# Reshaping a minibinder against Peptidase S16

Our target is Peptidase S16, from bacteria.

Here is the target's sequence: MIKIIEQLPLFPLGTVLFPGAPLNLHIFEERYRLMIARCLEEKQPFGVVLLRSGEEVEEGRLATEPPIPCEIGTLAYIDNSVHLEDGRYLLTAVGRERFRVRTVIDRAPYLVATVELLDEVEGDGLEPAIAQLRSTYESYWQAVARATGSDIEIEKLPDDAVALTYDLADRLQVTMPRKQAWLEGTAANRARSMTAVLRAELSLLPRPDLDGDGGPGYSLN

And here is the minibinder we start from: DRIEEILEKLERFLQSEFPNFDIELEFDPESDILKAKVKEIKSEEDEKKAFELSEILRPLKNVLKRQ

Structure prediction before any mutation:
């Protein structure tokens, strides 16, 4: 069954919102204060879409082009809000369903669109991809702990495979086009891509192998 | 009702933690949104306090929902 939201307010942002992730917002522009007021009054979500910046493309020449919102985004449900006397809002929203923009209905004062809600797609080989991701995540953070000389507690990953991929997608520091690709893809593809990202980062850290130094740092010796 | 009694206690708590603010809490169980309304942002310190208030609302909402 295809689920449609006929008139979803859209909030283009320079970041990707993942299902389950929190989003903290300082709303100061008049148009978005109007949007939030409507969402609160009508008890409805808004949609977050990545606003692609020309600045992400090299050379800055593309920085002069108008930003284009991505077609796949995430519903944001307001969890709490502080309404300031000057009309600003400070709020936390939480990501839920992903959606695809079908038709933009209005562009002023803010975007309003008809959207189709997207079901999660696990993709082929999700279980082995998740197993590999969990193993790589543990190795990566152990290597970070060694490199920094700190007792970093490794955050427990969600037990649910799909939720795990969204949790890591939110926390990993990668480019916004990469995060958008994770939002648009299958869970298995997200897991494989994240494993590759973590392996690349791991290869840049000091190794635990014995090689005469043993990774000595200045440890009193 | 019970929810309104808890909200009044939370308002008094918040008012004591943020004495320069005039705080009014509202919880809508249908939308599951906790709202605070704040008067008088006069200084940079007040701005910082407003962000702190925003951060506290999330755990306070959990108190309401456990009733």
């Amino acid at each position: 069954m295809i689920k449609i939201i006929e008139q979803l307010p859209l909030f283009p942002l320079g970041t990707v919102l993942f299902p389950g992730a929190p989003l903290n917002l300082h709303i100061f522009e008049e148009r978005y204060r109007l949007m939030i007021a409507r969402c609160l009054e009508e008890k409805q979500p808004f949609g977050v879409v990545l606003l692609r910046s020309g600045e992400e493309v090299e050379e800055g020449r593309l920085a002069t082009e108008p930003p284009i919102p991505c077609e796949i985004g995430t519903l944001a449900y307001i969890d709490n809000s502080v309404h300031l006397e000057d009309g600003r809002y400070l709020l936390t929203a939480v990501g839920r369903e992903r959606f695809r923009v079908r038709t933009v209905i209005d562009r002023a004062p803010y975007l309003v669109a008809t959207v189709e809600l997207l079901d999660e797609v696990e993709g082929d080989g999700l279980e082995p991809a998740i197993a590999q991701l969990r193993s790589t995540y543990e190795s990566y953070w152990q290597a970070v702990a060694r490199a920094t000389g700190s007792d970093i507690e490794i955050e427990k990953l969600p037990d649910d495979a799909v939720a795990l991929t969204y949790d890591l997608a939110d926390r990993l520091q990668v480019t916004m086009p990469r995060k958008q690709a994770w939002l648009e893809g299958t869970a298995a593809n997200r897991a494989r891509s994240m494993t590759a990202v973590l392996r690349a980062e791991l290869s840049l850290l000091p190794r635990p192998d014995l090689d005469g130094d043993g990774g000595p740092g200045y440890s009193l010796n | 009702d019970r929810i309104e009694e808890i909200l009044e206690k939370l308002e008094r708590f918040l008012q004591s933690e943020f004495p320069n603010f005039d705080i009014e809490l509202e919880f809508d169980p249908e939308s599951d949104i906790l709202k605070a309304k704040v008067k008088e942002i006069k200084s940079e310190e007040d701005e910082k306090k407003a962000f702190e208030l925003s951060e506290i609302l999330r755990p306070l909402k959990n108190v309401l929902k456990r009733q």

Every structure and every binding outcome we discuss is predicted by computation rather than measured.

## L34F

Let's begin on the binder's second strand, replacing L34 with phenylalanine. The backbone of L34 hydrogen-bonds to the backbones of target D79 and S81.

The predicted complex is likely far looser than with the starting design. The binder no longer finds a reliable position on the target, perhaps because the ring is too bulky to let the strands pair. We keep leucine.

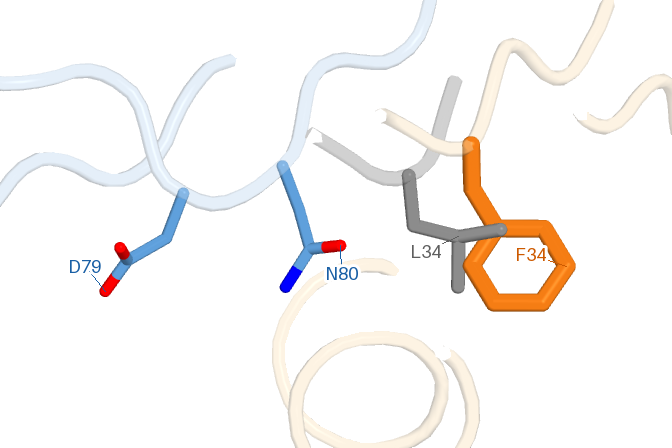
L34F near target D79 and N80, with the old side chain gray, the new one orange and target residues blue. The close-ups each come from a single predicted structure, whose polar contacts are dashed; the text goes by what most predictions agree on, which may be fewer bonds.

## K35W

Next door, binder K35 rests against L40, in a helix of the target. This design puts tryptophan there.

Swapped into the starting design, K35W impairs predicted binding, and the binder's placement becomes uncertain. A large hydrophobic ring may sound like a good partner for leucine, but it probably fits less easily than lysine's slender, flexible chain. Lysine stays.

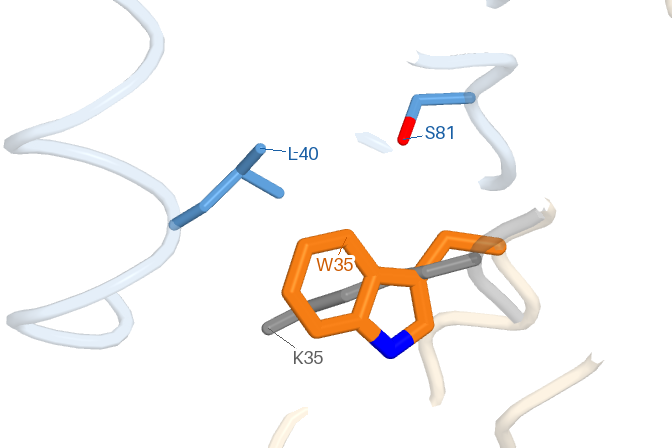
K35W with target L40 and S81.

## R58T

Now we move to the binder's second helix. R58, which only grazes target P22, D79, N80, T92 and V94, becomes threonine.

Against the target, R58T is predicted to perform better than the starting design. T58 hydrogen-bonds to target N80, so a short polar side chain seems to gain a definite partner where the long one had only glancing contacts. We carry R58T forward.

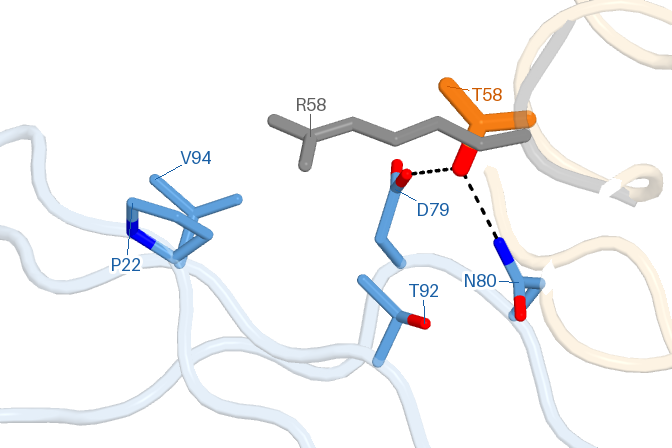
R58T among target P22, D79, N80, T92 and V94.

## E47Q

Earlier in that helix, binder E47 forms a salt bridge with target R88. Glutamine offers a similar shape without the charge.

The modelled complex is likely looser than with the best design so far. Q47 merely brushes R88, which suggests that the charge is what holds this pair together. We keep glutamate.

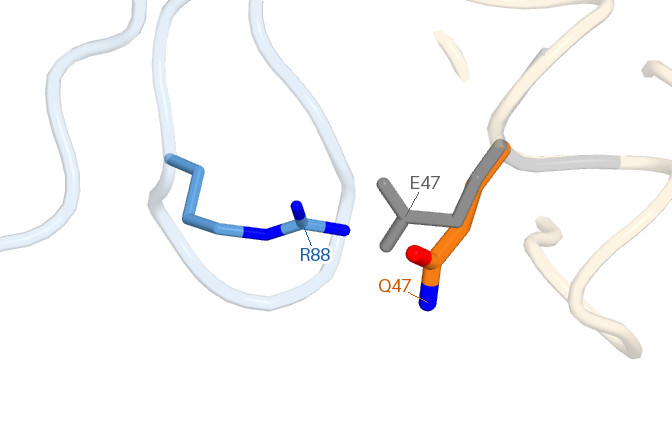
E47Q beside target R88.

## K61M

Binder K61, also on the second helix, makes a salt bridge with target D79 and hydrogen-bonds to its backbone. We replace it with methionine.

In the best design so far, this replacement weakens predicted binding. M61 lies against D79, but the salt bridge and hydrogen bond are gone, and binder E30 stops packing against target K43. Methionine apparently fills the space without doing the work of the charged amino group, so lysine stays.

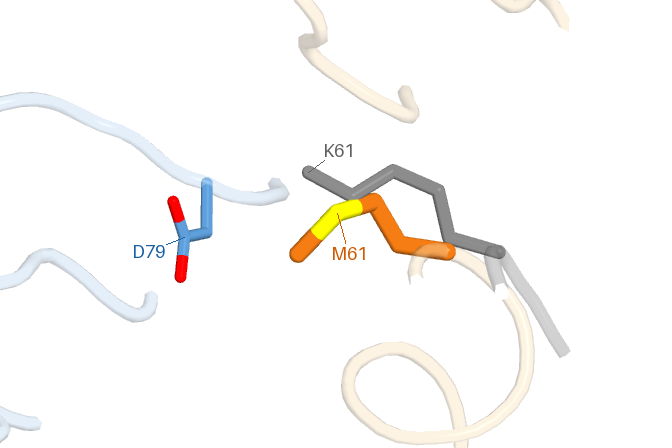
K61M beside target D79.

## L53Q

In the middle of this helix, binder L53 sits against target V82. What happens with glutamine here?

The L53Q design performs far worse in the predictions than the best design so far, and no dependable bound arrangement emerges. A polar amide is probably a poor neighbour for valine, and may also unsettle the binder's own core. We keep leucine.

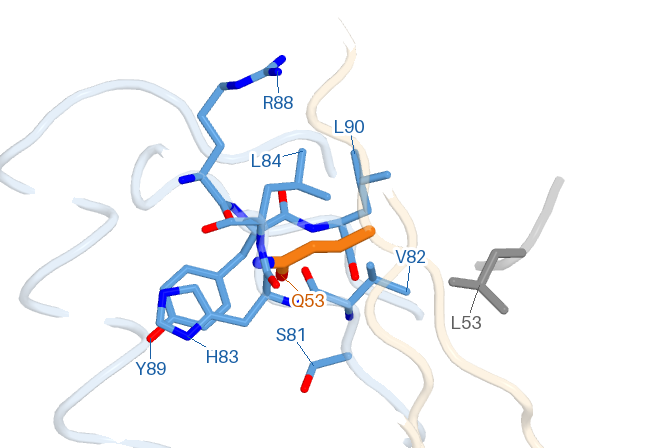
L53Q laid onto the earlier design's pose, with target S81, V82, H83, L84, R88, Y89 and L90.

## A50P

One helical turn back, binder A50 lightly touches target L84 and L90. This design makes it proline.

The computed complex is likely much looser than with the best design so far, and the binder has no settled position. Proline cannot donate a backbone hydrogen bond, so it plausibly distorts the helix that faces the target. Alanine stays.

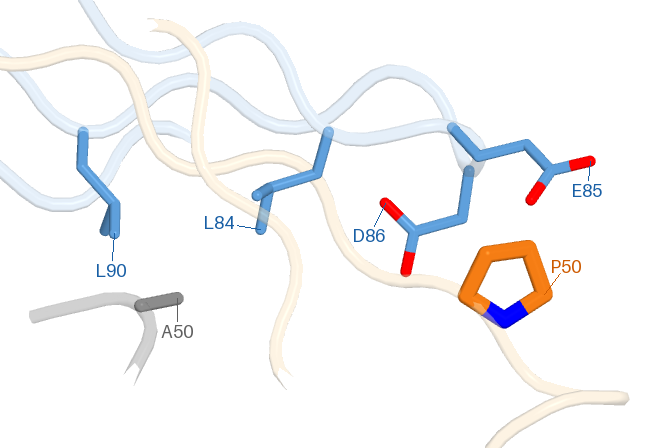
A50P overlaid on the earlier design's pose, near target L84, E85, D86 and L90.

## L57N

Further along the helix, binder L57 presses against target N80. We replace it with asparagine, which is similar in size but polar.

Swapped into the best design so far, L57N severely impairs predicted binding. We get no trustworthy complex to inspect. Although N80 is itself polar, the position appears to need hydrophobic packing, and we retain leucine.

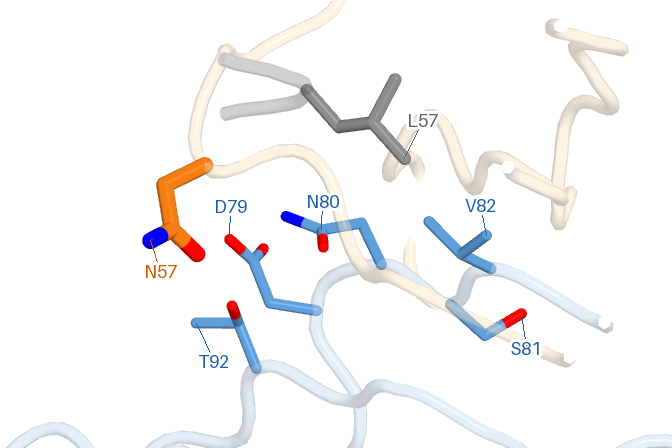
L57N placed on the earlier design's pose, with target D79, N80, S81, V82 and T92.

## L53Y

Back at binder L53, the helix residue against target V82, we now try tyrosine.

This design is predicted to fare far worse than the best design so far, with no convincing placement on the target. The ring may be too large, or its hydroxyl hard to bury. Together with glutamine, it suggests a snug, nonpolar space, and leucine remains.

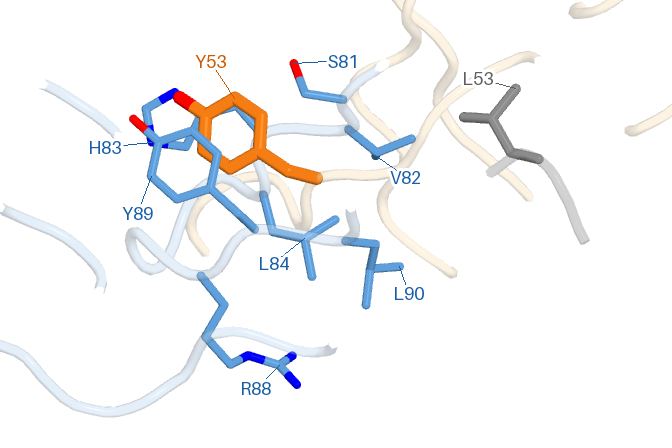
L53Y superimposed on the earlier design's pose, with target residues including V82, L84 and L90.

## L57A

We return to binder L57, which leans on target N80, and trim it to alanine.

The predicted complex is likely far looser than with the best design so far, and its geometry is uncertain. Alanine is nonpolar and comfortable in a helix, so the likely problem is lost bulk, either at the interface or within the binder. We keep leucine.

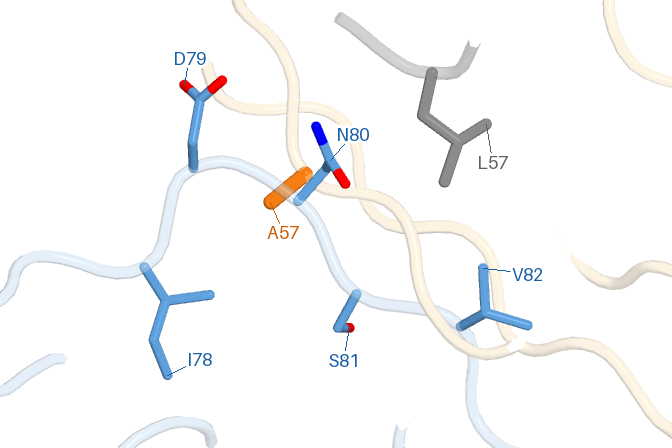
L57A laid onto the earlier design's pose, alongside target I78 through V82.

## K61E

Here we reverse a charge. Binder K61, with its salt bridge to target D79 and hydrogen bond to that residue's backbone, becomes glutamate.

Introduced into the best design so far, K61E sharply reduces predicted binding. No reliable complex forms in the model, but repulsion between the new carboxylate and D79 is a reasonable explanation. Lysine stays.

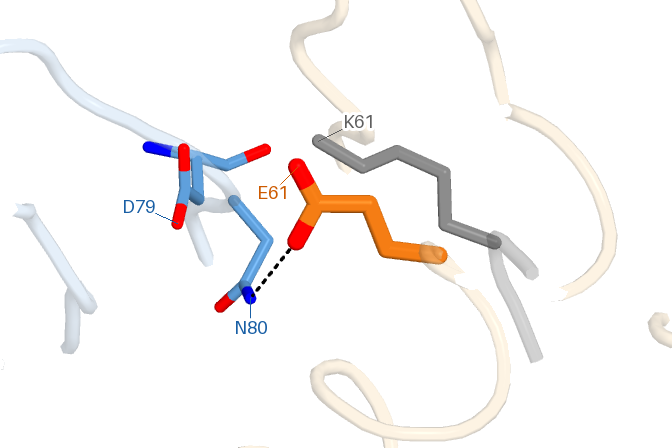
K61E near target D79 and N80.

## S54H

Binder S54 is a small residue on the second helix, in contact with target L90. This design replaces it with histidine.

Against the target, S54H is predicted to perform better than the best design so far. H54 packs against target N24, V82, L90 and L91, and hydrogen-bonds to N80, T92 and the backbones of L91 and T92. Binder K61 also gains packing against D79. The ring seems to fill space that serine leaves open, while its nitrogens suit the polar groups around it. We carry S54H forward with R58T.

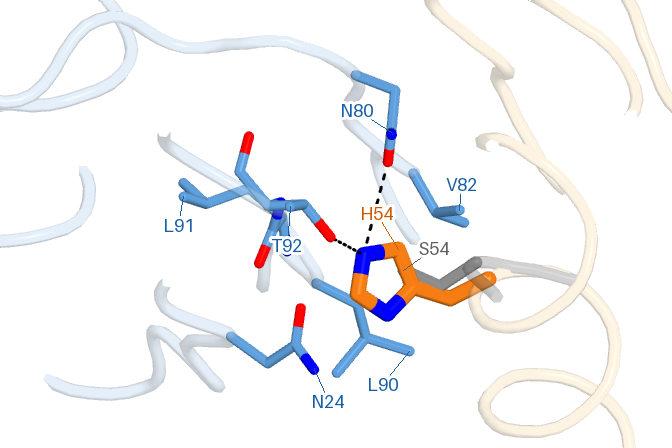
S54H among target N24, N80, V82, L90, L91 and T92.

## A36L

On the second strand, binder A36 pairs its backbone with target S81 and H83 and touches V82. We enlarge it to leucine.

The modelled complex is likely looser than with the best design so far. L36 keeps the same contacts, but binder L53 loses its packing against V82. The larger side chain may crowd its neighbours around that valine. We keep alanine.

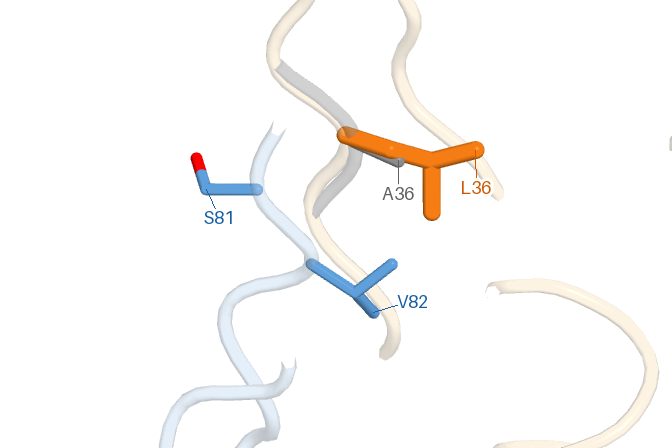
A36L with target S81 and V82.

## K61E again

Glutamate replaces binder K61 once more, now with H54 present. The lysine here packs against target D79 as well as making its salt bridge and hydrogen bond.

Swapped into the best design so far, K61E greatly impairs predicted binding. This time we can see E61 lying against D79, with their negative charges close together. It hydrogen-bonds to target N80, binder K65 forms a salt bridge with D79, and binder D28 and K35 gain packing against target K43 and L40, respectively. These gains apparently cannot offset turning attraction into repulsion, so lysine stays.

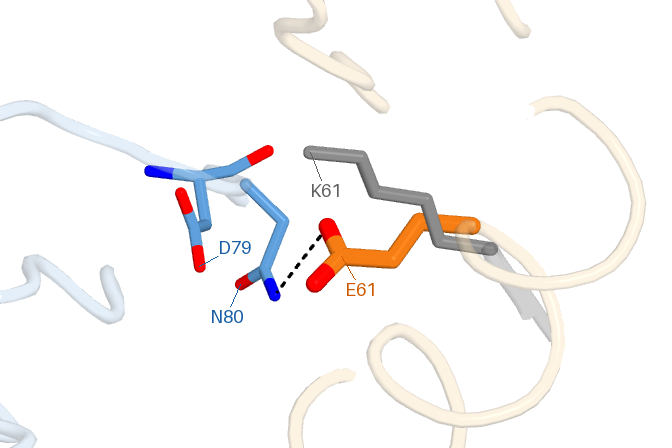
K61E in the design carrying H54, near target D79 and N80.

## L57K

Binder L57 now contacts both N80 and V82 of the target. We replace it with lysine.

The L57K design is expected to perform far worse than the best design so far, and it cannot be placed with any certainty. Lysine offers length, but probably brings a charge into a sheltered spot. As with asparagine and alanine, the inference is that this position needs leucine's hydrophobic bulk, which we keep.

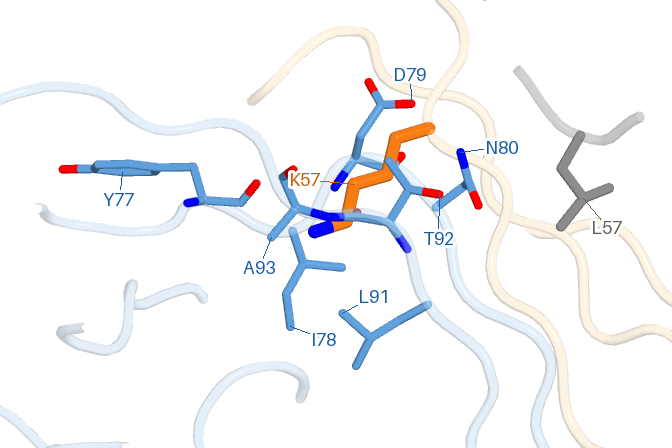
L57K overlaid on the earlier design's pose, with target Y77 through N80 and L91 through A93.

## K37E

On the second strand, binder K37 makes only faint contact with target H83. This design reverses its charge with glutamate.

The predicted complex is likely tighter than with the best design so far. E37 packs against H83 and hydrogen-bonds to it, plausibly because a carboxylate is a good acceptor for histidine's ring NH. That seems to outweigh the loss of binder L53's packing against V82 and of H54's bond to the L91 backbone. We carry K37E forward too.

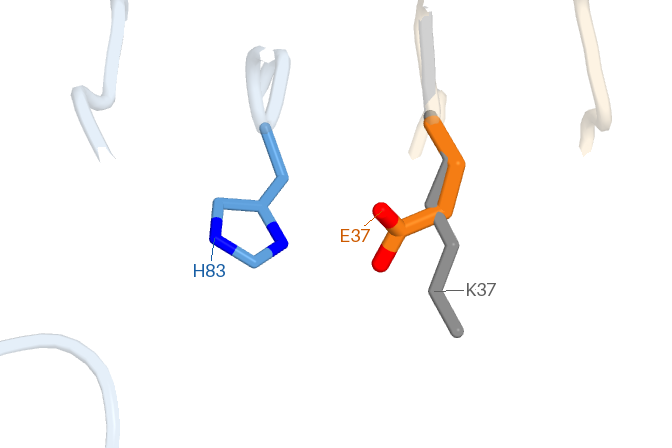
K37E beside target H83.

## L34V

Binder L34 still pairs its backbone with target D79 and S81. Now we try valine, a smaller residue that is common in strands.

Placed in the best design so far, L34V weakens predicted binding. The backbone hydrogen bonds remain, so the contacts don't explain the result. Since phenylalanine also loses out, leucine may simply fit the binder's own fold best. It stays.

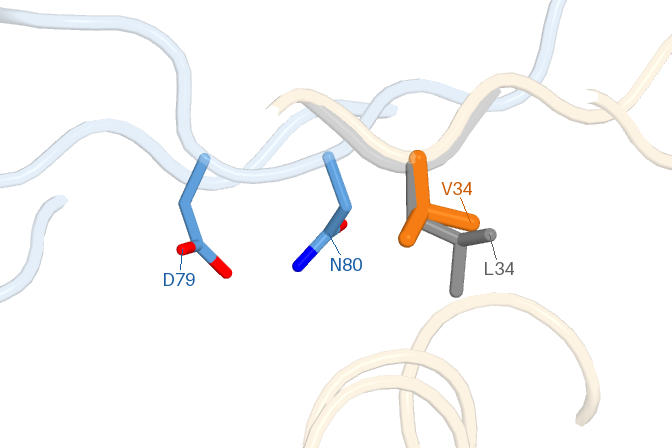
L34V near target D79 and N80.

## K49D

Binder K49, on the second helix, has no consistent contact with the target. We replace it with aspartate.

K49D is predicted to perform worse than the best design so far. D49 has no lasting target contact either, but others shift. Binder V38 and L53 gain packing against target L84 and V82, respectively, and H54 regains its bond to the L91 backbone, while binder K39 and I41 lose their packing against E85 and L84. This mixed picture gives no clear cause, though aspartate may destabilize the helix. We keep lysine.

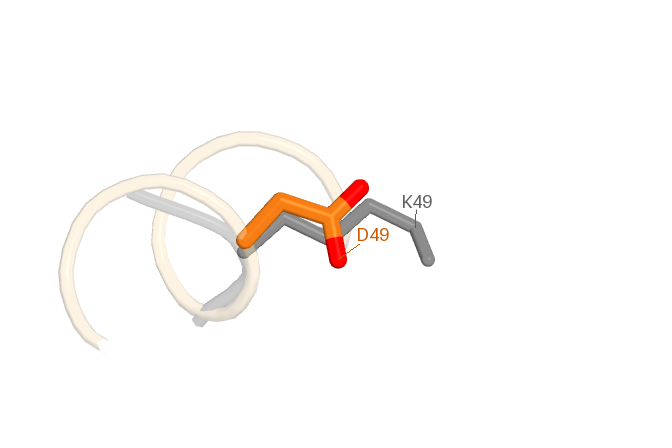
K49D, with no target residue near enough to be drawn.

## K37E, S54H and R58T together

Our best design overall carries K37E, S54H and R58T. It is predicted to bind far better than the starting design, and its interface is modelled with confidence.

Here is its sequence: DRIEEILEKLERFLQSEFPNFDIELEFDPESDILKAEVKEIKSEEDEKKAFELHEILTPLKNVLKRQ

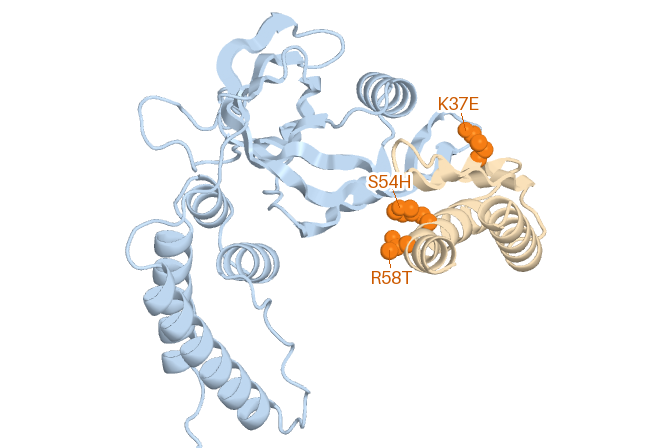
The whole final complex, with the target pale blue, the binder pale orange and the side chains that differ from the start as orange spheres.

So what does this target want? The predictions favor a binder strand that pairs with the target backbone from D79 to E85, through binder L34, A36 and V38. Along that strand, they prefer leucine at 34, lysine over tryptophan at 35, a small residue at 36 and glutamate at 37 to meet target H83.

On the binder's helix, they favor leucine at 53 and 57, near target V82, with histidine at 54 reaching N80, L90 and T92, and threonine at 58 bonding to N80. Complementary charges flank this patch: binder E47 against target R88, and binder K61 against target D79.

Other modelled contacts remain untested by replacement. Binder I33 packs against target L40 and I78, F51 against H26 and L90, and the acidic D28 and E30 pair with target K43.

The predictions argue against proline at binder position 50, aspartate at 49, polar replacements at 53 or 57, shrinking 57, enlarging 34 or 36, and removing the charge at 47 or 61. They are especially unfavorable to a negative charge at 61, facing target D79.